An antibody Fv against a bacterial SRPBCC family protein

The binder covers a surface made mostly of the strands of a bacterial SRPBCC family protein, where charged side chains lie among hydrophobic ones. All structures and binding changes here are a computational model's predictions, not observations.

Target sequence: MSEYEFVTVWNIDAPVERVWDVIENADAWPEWWKGVLSVTELEKGGDNGVGSIRRTVWRSALPYKLEFDGEVLRVERLKLIEARAFGELDGHGLWQFEAVSDDRARVQYDWRVKTTKAWMNLLAPVARPFFRWNHDTIMSWGEEGLKERLAR

Starting Fv: VH: QVQLVQSGAEVKKPGASVKVSCRASGYTYKHPADSWVRQAPGQGLEWMGWIRPNSGNTDYSQKLQGRVTMTTDTSTNTVYMELRTLQSDDTAVYYCARERPVKVDENSVVLDYVWGQGTTVTVSS VL: DVVMTQSPLSLPVTLGQPASISCRSSQSIPIDFLDGGLNWFQQGPGQSPRRLIYKVSERLSGVPDRFSGSGSGTDFTLKISRVEAEDVGVYYCMQNDFHPPTFGGGTKVEIK

Predicted starting complex, target first:
Amino acid sequence: MSEYEFVTVWNIDAPVERVWDVIENADAWPEWWKGVLSVTELEKGGDNGVGSIRRTVWRSALPYKLEFDGEVLRVERLKLIEARAFGELDGHGLWQFEAVSDDRARVQYDWRVKTTKAWMNLLAPVARPFFRWNHDTIMSWGEEGLKERLAR
Amino acid sequence: QVQLVQSGAEVKKPGASVKVSCRASGYTYKHPADSWVRQAPGQGLEWMGWIRPNSGNTDYSQKLQGRVTMTTDTSTNTVYMELRTLQSDDTAVYYCARERPVKVDENSVVLDYVWGQGTTVTVSS
Amino acid sequence: DVVMTQSPLSLPVTLGQPASISCRSSQSIPIDFLDGGLNWFQQGPGQSPRRLIYKVSERLSGVPDRFSGSGSGTDFTLKISRVEAEDVGVYYCMQNDFHPPTFGGGTKVEIK
Repeated sequence: MSEYEFVTVWNIDAPVERVWDVIENADAWPEWWKGVLSVTELEKGGDNGVGSIRRTVWRSALPYKLEFDGEVLRVERLKLIEARAFGELDGHGLWQFEAVSDDRARVQYDWRVKTTKAWMNLLAPVARPFFRWNHDTIMSWGEEGLKERLAR
Repeated sequence: QVQLVQSGAEVKKPGASVKVSCRASGYTYKHPADSWVRQAPGQGLEWMGWIRPNSGNTDYSQKLQGRVTMTTDTSTNTVYMELRTLQSDDTAVYYCARERPVKVDENSVVLDYVWGQGTTVTVSS
Repeated sequence: DVVMTQSPLSLPVTLGQPASISCRSSQSIPIDFLDGGLNWFQQGPGQSPRRLIYKVSERLSGVPDRFSGSGSGTDFTLKISRVEAEDVGVYYCMQNDFHPPTFGGGTKVEIK
């Protein structure tokens, strides 16, 4: 098992409320996030989404796809969303939101993940920089898509 | 209402294997991970690994890699931990622990653990 | 592996008096994730372990408020404000942010 830890920061020229509404609505991610091929709700959570489980399918910048389920563990509106992932990846993700001003927001995503596929673990000593680059590429697709969605 | 019941105590000789079962009842959470933790006599707790029964994913401690195998039988809601090539320092109480979601407030669910009663494995010549 | 060092190893306490258990990690423990961070477990005589504290300071349901956790970075503390007879047992700190999860060596609390 190979472990990876990523931190991504997005600086978005939009009110934090609009940024939150787009990111929190995971069912719509395929509409704007280039790397997200599909999102399927497997279990509903409470009114605020805690306990919900969604299956996501991701297109990599490398020639493979990944499928994993995300379970929402914590939601504090306009502050954070925490989830864990299981499936082809096992991990934990934490979205954090900050209003920088009335029309600017900072989003930080912390992603701690273990690869579960034998080929990924076998290649990890050589391939770690490519997996890091792939993660950063997917996150850049998300930032670009989010900015485009909010530019209206 | 969730209970984990482990198989009974085992006495083994060095070089043998042991397979400890952990059967869950009253459990409705569909995506748990089951951890295995052991405790040698008079000593602390040592993480051995986990298995997620619904995906089959496993993760084993580096120390035990190659000697431990965890498997599942979903039809009986049972997980198994097998430890091979036993030595005297494998003498311990072996615990299984399954994730149980606990709502700690309206905004948060913590994954607590339900523990089995423990299985004593004694390795002696 | 992250080494978790507890002190004292044995803590005899007079009934009704406070107890304090120290835990030091070999690496700084982040506290951002709900399922990560520094945990405290209790194991009564002949019993299975149970978790008392998650995320450094948060009590799980059913844990008496005489138990409190604190700390940051590499130094953490579990306090029992007034030790009761049922608090006898071994207490472990545990980190779950770095693979593999690791436990402290334990602190045995007993009534003197």

Numbering runs sequentially along each chain. Binder residues carry VH or VL, and all others are the target's. Initially, VH reaches Glu71, Arg84, Phe86 and Asp90 and pairs its CDR-H3 backbone with Leu73 and Val75, while VL covers Glu82, Leu94 and Arg112. Each trial is compared with the best design so far, the working design.

Would VH p.His31Tyr be preferred over the starting design? No, neither is predicted to bind better. This CDR-H1 position keeps its Phe86 packing and backbone hydrogen bond to Arg84. The larger ring adds Ile53, while VL His99 leaves Glu3. The substitution is set aside.

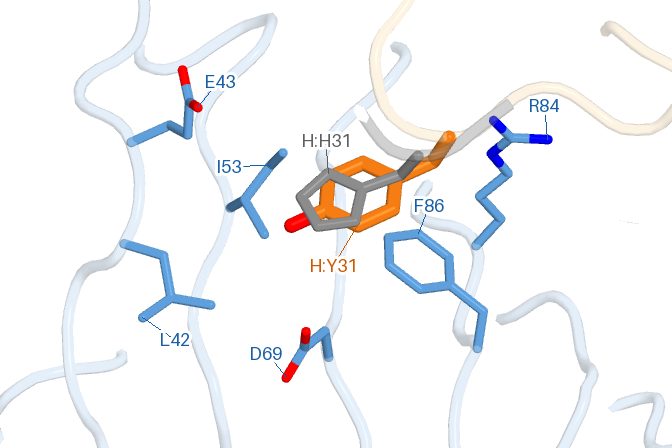
VH p.His31Tyr near Ile53, Arg84 and Phe86, with the old side chain gray, the new one orange and target residues blue. Throughout, dashed lines are the polar contacts of just the one model drawn; the description keeps to bonds found in a majority of the models.

Does binding go up, down or stay flat with VH p.Arg52Lys, p.Glu99Leu and p.Ser108Gly plus VL p.His99Glu? Sharply down, in the prediction, with no reliable pose. Originally, VH Arg52 in CDR-H2 forms a salt bridge with Asp90, and VH Glu99 in CDR-H3 one with Arg84. VH Ser108 lies against Arg74, and VL His99 against Glu3 and Lys114. Leucine cannot pair with a charge, but no single substitution can be blamed.

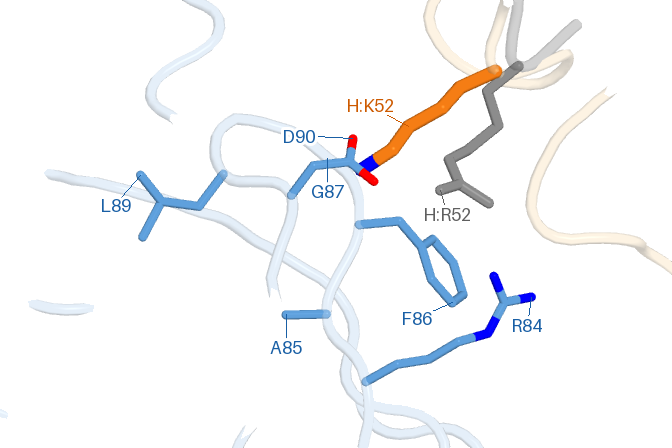
VH p.Arg52Lys, laid onto the earlier pose, near Arg84, Phe86 and Asp90.

Suppose we introduce VH p.Arg52Leu and VL p.Pro30Thr: what happens? Predicted binding falls steeply, again without a dependable pose. VL Pro30 in CDR-L1 only grazes Arg112, whereas VH Arg52 both rests on Phe86 and pairs with Asp90, making its loss the likelier cause.

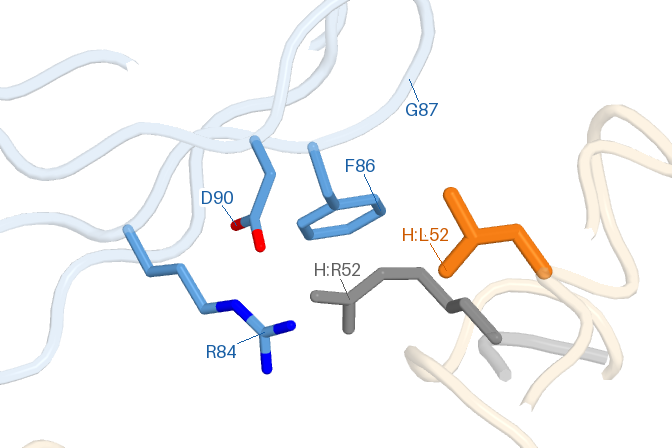
VH p.Arg52Leu near Arg84, Phe86 and Asp90.

Should we expect VH p.Leu111Phe to improve the binder? Yes, improvement is predicted. Both side chains at this CDR-H3 position pack against Leu73 and Arg84, but a flat ring may cover the leucine and the arginine's long side chain more fully. This becomes the working design.

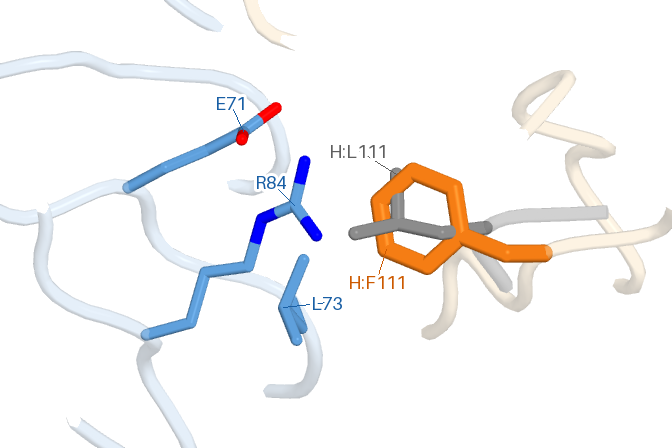
VH p.Leu111Phe near Glu71, Leu73 and Arg84.

Would VH p.Tyr29Phe with VL p.Asp97Glu be preferred? No, the working design is predicted to bind better. Without its hydroxyl, VH residue 29 in CDR-H1 loses its hydrogen bonds to Glu71 and Arg84. VL residue 97 in CDR-L3 keeps its Arg112 salt bridge but loses a backbone hydrogen bond there. Either loss could matter.

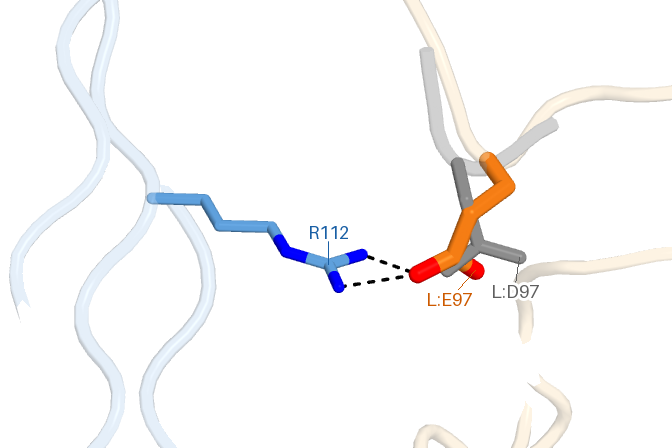
VL p.Asp97Glu beside Arg112.

Up, down or flat for VH p.Glu99Gln with VL p.Phe33Met? Far down, the model predicts. Glutamine reduces the Arg84 salt bridge to a neutral hydrogen bond. In CDR-L1, methionine keeps Glu82, His92, Leu94 and Arg112 but misses the ring's contacts with Gly93 and Asp110. Both charge pairing and coverage may suffer.

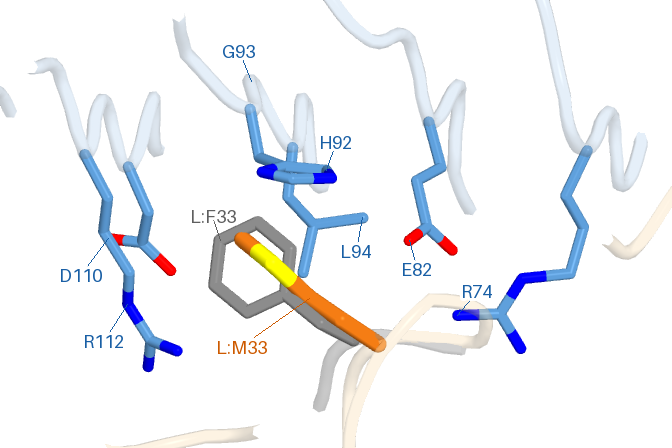
VL p.Phe33Met among Glu82, His92, Gly93, Leu94, Asp110 and Arg112.

What happens if we introduce VH p.Glu106Met and VL p.Phe33His? Predicted binding drops heavily, and the pose is uncertain. VH Glu106 in CDR-H3 reaches Asn48 through a backbone hydrogen bond, which methionine could in principle keep. Suspicion therefore leans toward putting a smaller, polar ring on the Leu94 patch.

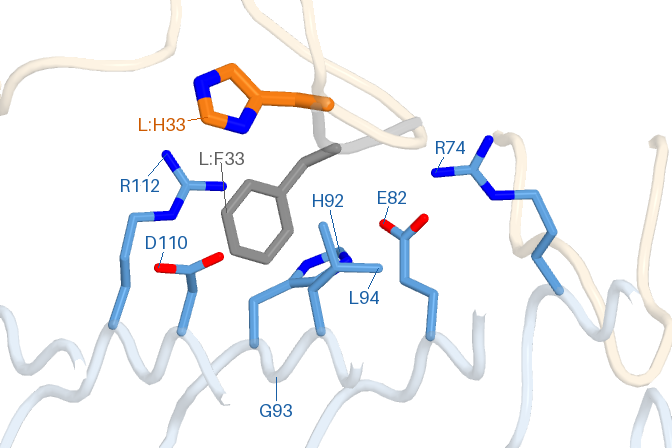
VL p.Phe33His, laid onto the earlier pose, near His92, Leu94 and Arg112.

Should we expect a gain from VH p.Val109Leu? No, expect no meaningful change. This CDR-H3 residue trades packing on Val50 for packing on Leu73. Its main-chain hydrogen bond with Leu73 survives, which may explain the tolerance. Valine stays.

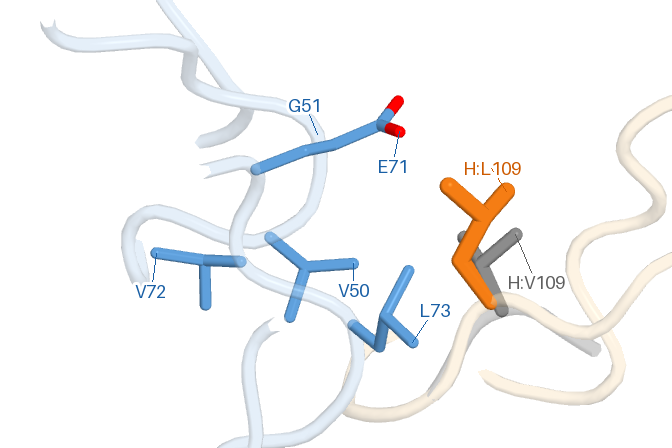
VH p.Val109Leu near Val50 and Leu73.

Would VH p.Phe111Lys with VL p.Asp97Arg be preferred? No, the prediction favors the working design. The lysine gains a salt bridge to Glu71 but abandons the packing on Leu73 and Arg84. The arginine pairs with Glu5 but brings positive charge beside Arg112. The new salt bridges apparently fail to cover these costs.

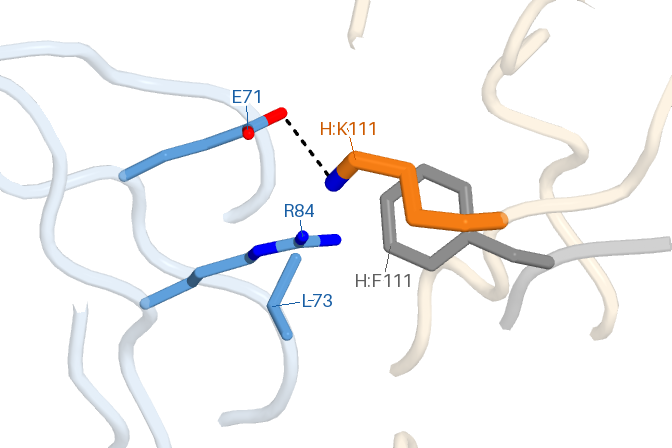
VH p.Phe111Lys near Glu71, Leu73 and Arg84.

Which way does binding move with VH p.Ser55Asn and p.Ser108Trp? Up, as predicted by the model. VH residue 55 in CDR-H2, previously without a steady partner, now brushes Phe86 and Gly87, and tryptophan turns a light touch on Arg74 into packing. VL Leu34 gains His92, although hydrogen bonds to Arg84 and Arg74 disappear elsewhere. The credit cannot be divided, and both substitutions enter the working design.

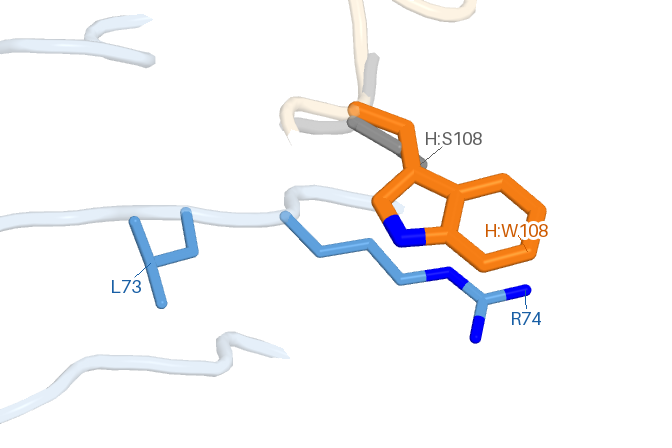
VH p.Ser108Trp beside Leu73 and Arg74.

Suppose we introduce VH p.His31Tyr on this background: what happens? Predicted binding stays put. Tyrosine again adds Ile53 to Phe86, and the hydrogen bonds from VH residues 29 and 31 to Arg84 return, while contacts with Glu43 and Met1 fade. The working design stands.

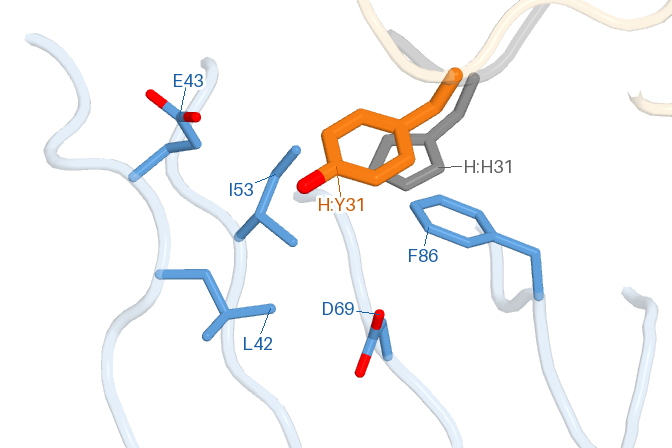
VH p.His31Tyr near Glu43, Ile53 and Phe86.

Should we expect improvement from VH p.His31Tyr and p.Trp108Ser with VL p.Asp32Ile and p.Asp97Leu? Yes, stronger binding is expected. The tyrosine adds Ile53, and serine still meets Arg74. VL residue 32 in CDR-L1, lately without a steady contact, packs on Asp110, while VL Leu97 replaces the Arg112 salt bridge with packing.

Since the tyrosine alone changes little, the gain probably involves the other substitutions. Removing an acid near Asp110 might help, but that is not tested separately. All four are carried forward.

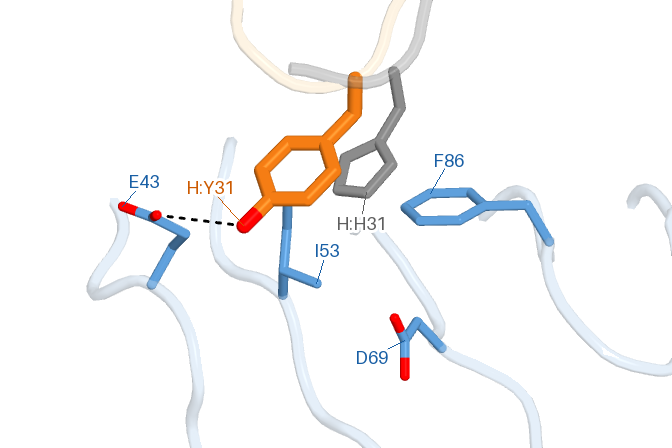
VH p.His31Tyr near Ile53, Asp69 and Phe86.

Would VH p.Tyr31Phe with VL p.Leu34Met, p.Asp35Gln and p.His99Phe be preferred? No, the two designs are predicted to bind about equally. VH Phe31 keeps the tyrosine's contacts and adds Glu43. In CDR-L1, methionine adds packing on Glu82, and glutamine exchanges a backbone hydrogen bond to His92 for contact with Leu73. In CDR-L3, phenylalanine keeps Lys114 and packs on Glu3. None is retained.

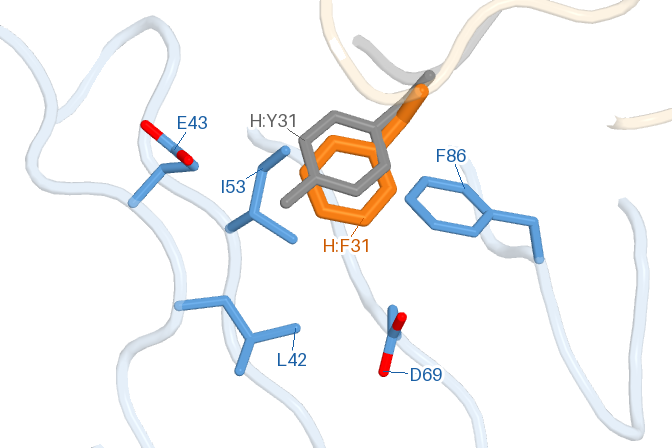
VH p.Tyr31Phe near Glu43, Ile53 and Phe86.

Up, down or flat for VL p.Ile32Tyr? Flat, in the prediction. Packing shifts from Asp110 to Leu94, and a backbone hydrogen bond to Arg74 appears as contacts with Met1 and Glu3 slip elsewhere. It looks like an even exchange, and isoleucine stays.

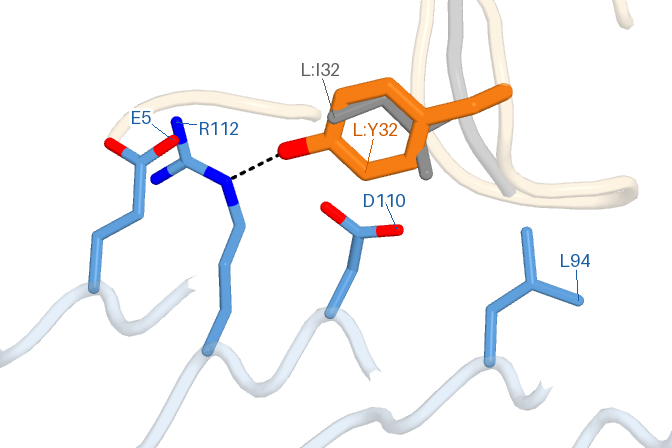
VL p.Ile32Tyr near Leu94, Asp110 and Arg112.

What happens if we introduce VH p.Glu99Tyr? Predicted binding decreases greatly, leaving no trustworthy pose. This lone substitution removes the acid that pairs with Arg84. Bulk may contribute, but lost charge also fits the declines in the trials containing leucine or glutamine here.

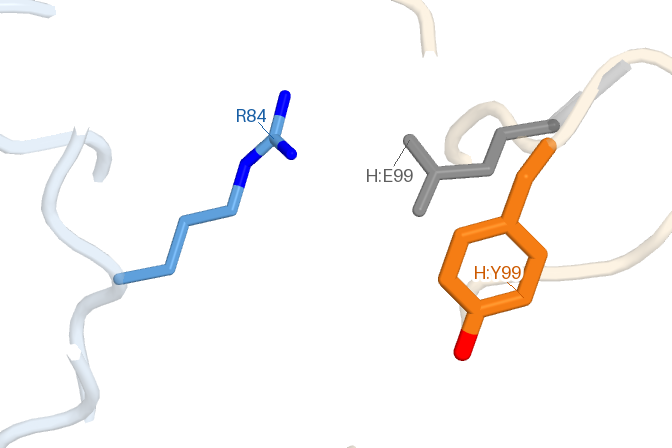
VH p.Glu99Tyr beside Arg84.

Should we expect VH p.Trp50His with p.Glu99Trp to help? No, expect a large decline. VH residue 50 in CDR-H2 goes from packing on Met1 and Asp90 to skimming Asp90, and VH Trp99 scarcely reaches Arg84. The missing salt bridge could suffice to explain this, so the histidine's share is unclear.

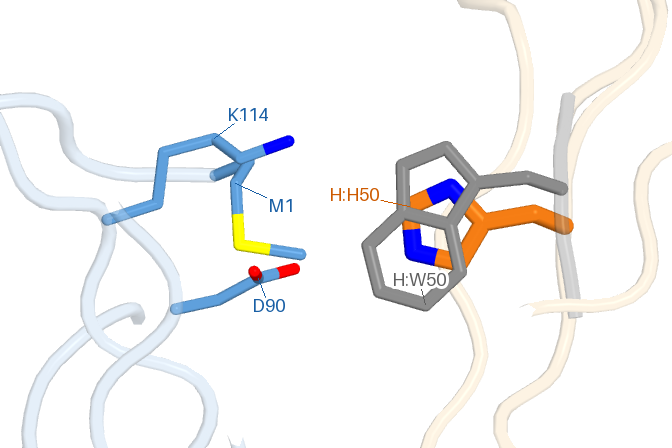
VH p.Trp50His near Met1, Asp90 and Lys114.

Would VH p.Tyr31Leu be preferred? No, the working design is predicted to bind better. Leucine still meets Ile53 and Phe86, but the backbone hydrogen bond to Arg84 goes, as do VL contacts with Asp110 and Glu3. With histidine, tyrosine and phenylalanine all tolerated, a flat ring seems to suit this site.

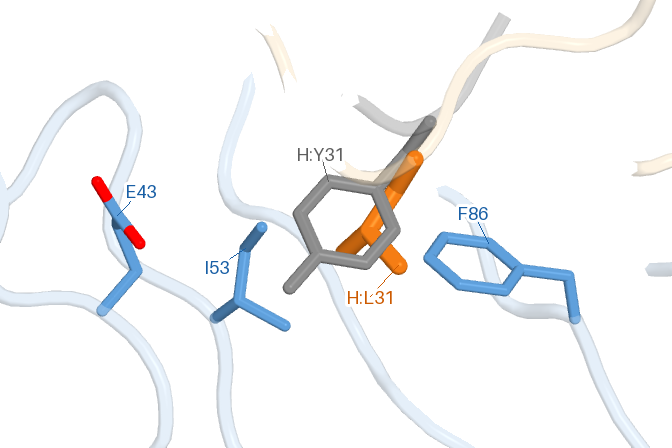
VH p.Tyr31Leu near Glu43, Ile53 and Phe86.

The best design overall carries VH p.His31Tyr, p.Ser55Asn and p.Leu111Phe with VL p.Asp32Ile and p.Asp97Leu. It is predicted to bind far better than the start, with a confidently modelled interface.

Final Fv: VH: QVQLVQSGAEVKKPGASVKVSCRASGYTYKYPADSWVRQAPGQGLEWMGWIRPNNGNTDYSQKLQGRVTMTTDTSTNTVYMELRTLQSDDTAVYYCARERPVKVDENSVVFDYVWGQGTTVTVSS VL: DVVMTQSPLSLPVTLGQPASISCRSSQSIPIIFLDGGLNWFQQGPGQSPRRLIYKVSERLSGVPDRFSGSGSGTDFTLKISRVEAEDVGVYYCMQNLFHPPTFGGGTKVEIK

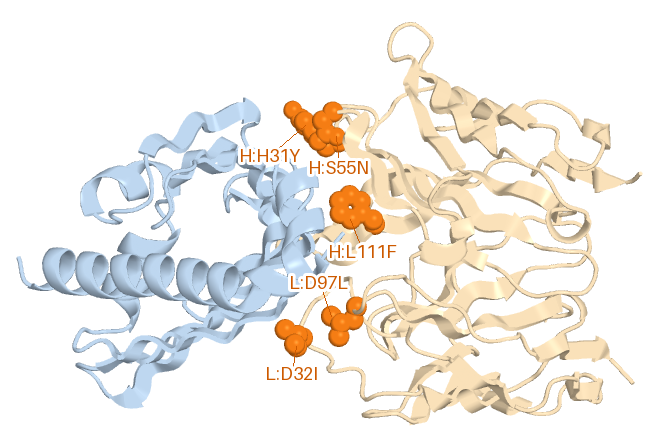
The final complex, with the target pale blue, the binder pale orange and side chains that differ from the start as orange spheres.

What does this target want? The predictions most clearly favor attention to Arg84: glutamate at VH 99 to pair with it, phenylalanine at VH 111 to cover it and Leu73, and an aromatic ring at VH 31 on nearby Phe86. On evidence from combined substitutions, they also favor VH Tyr29 for Glu71, VH Arg52 for Asp90 and VL Phe33 over Leu94. Uncharged, hydrophobic side chains suit VL 32 and 97, and VH 109 accepts valine or leucine with its backbone pairing intact.

The predictions argue against neutralizing VH 99, putting leucine at VH 31 and, less certainly, exchanging the ring at VH 111 for a charge. An added contact or salt bridge does not by itself bring a predicted gain.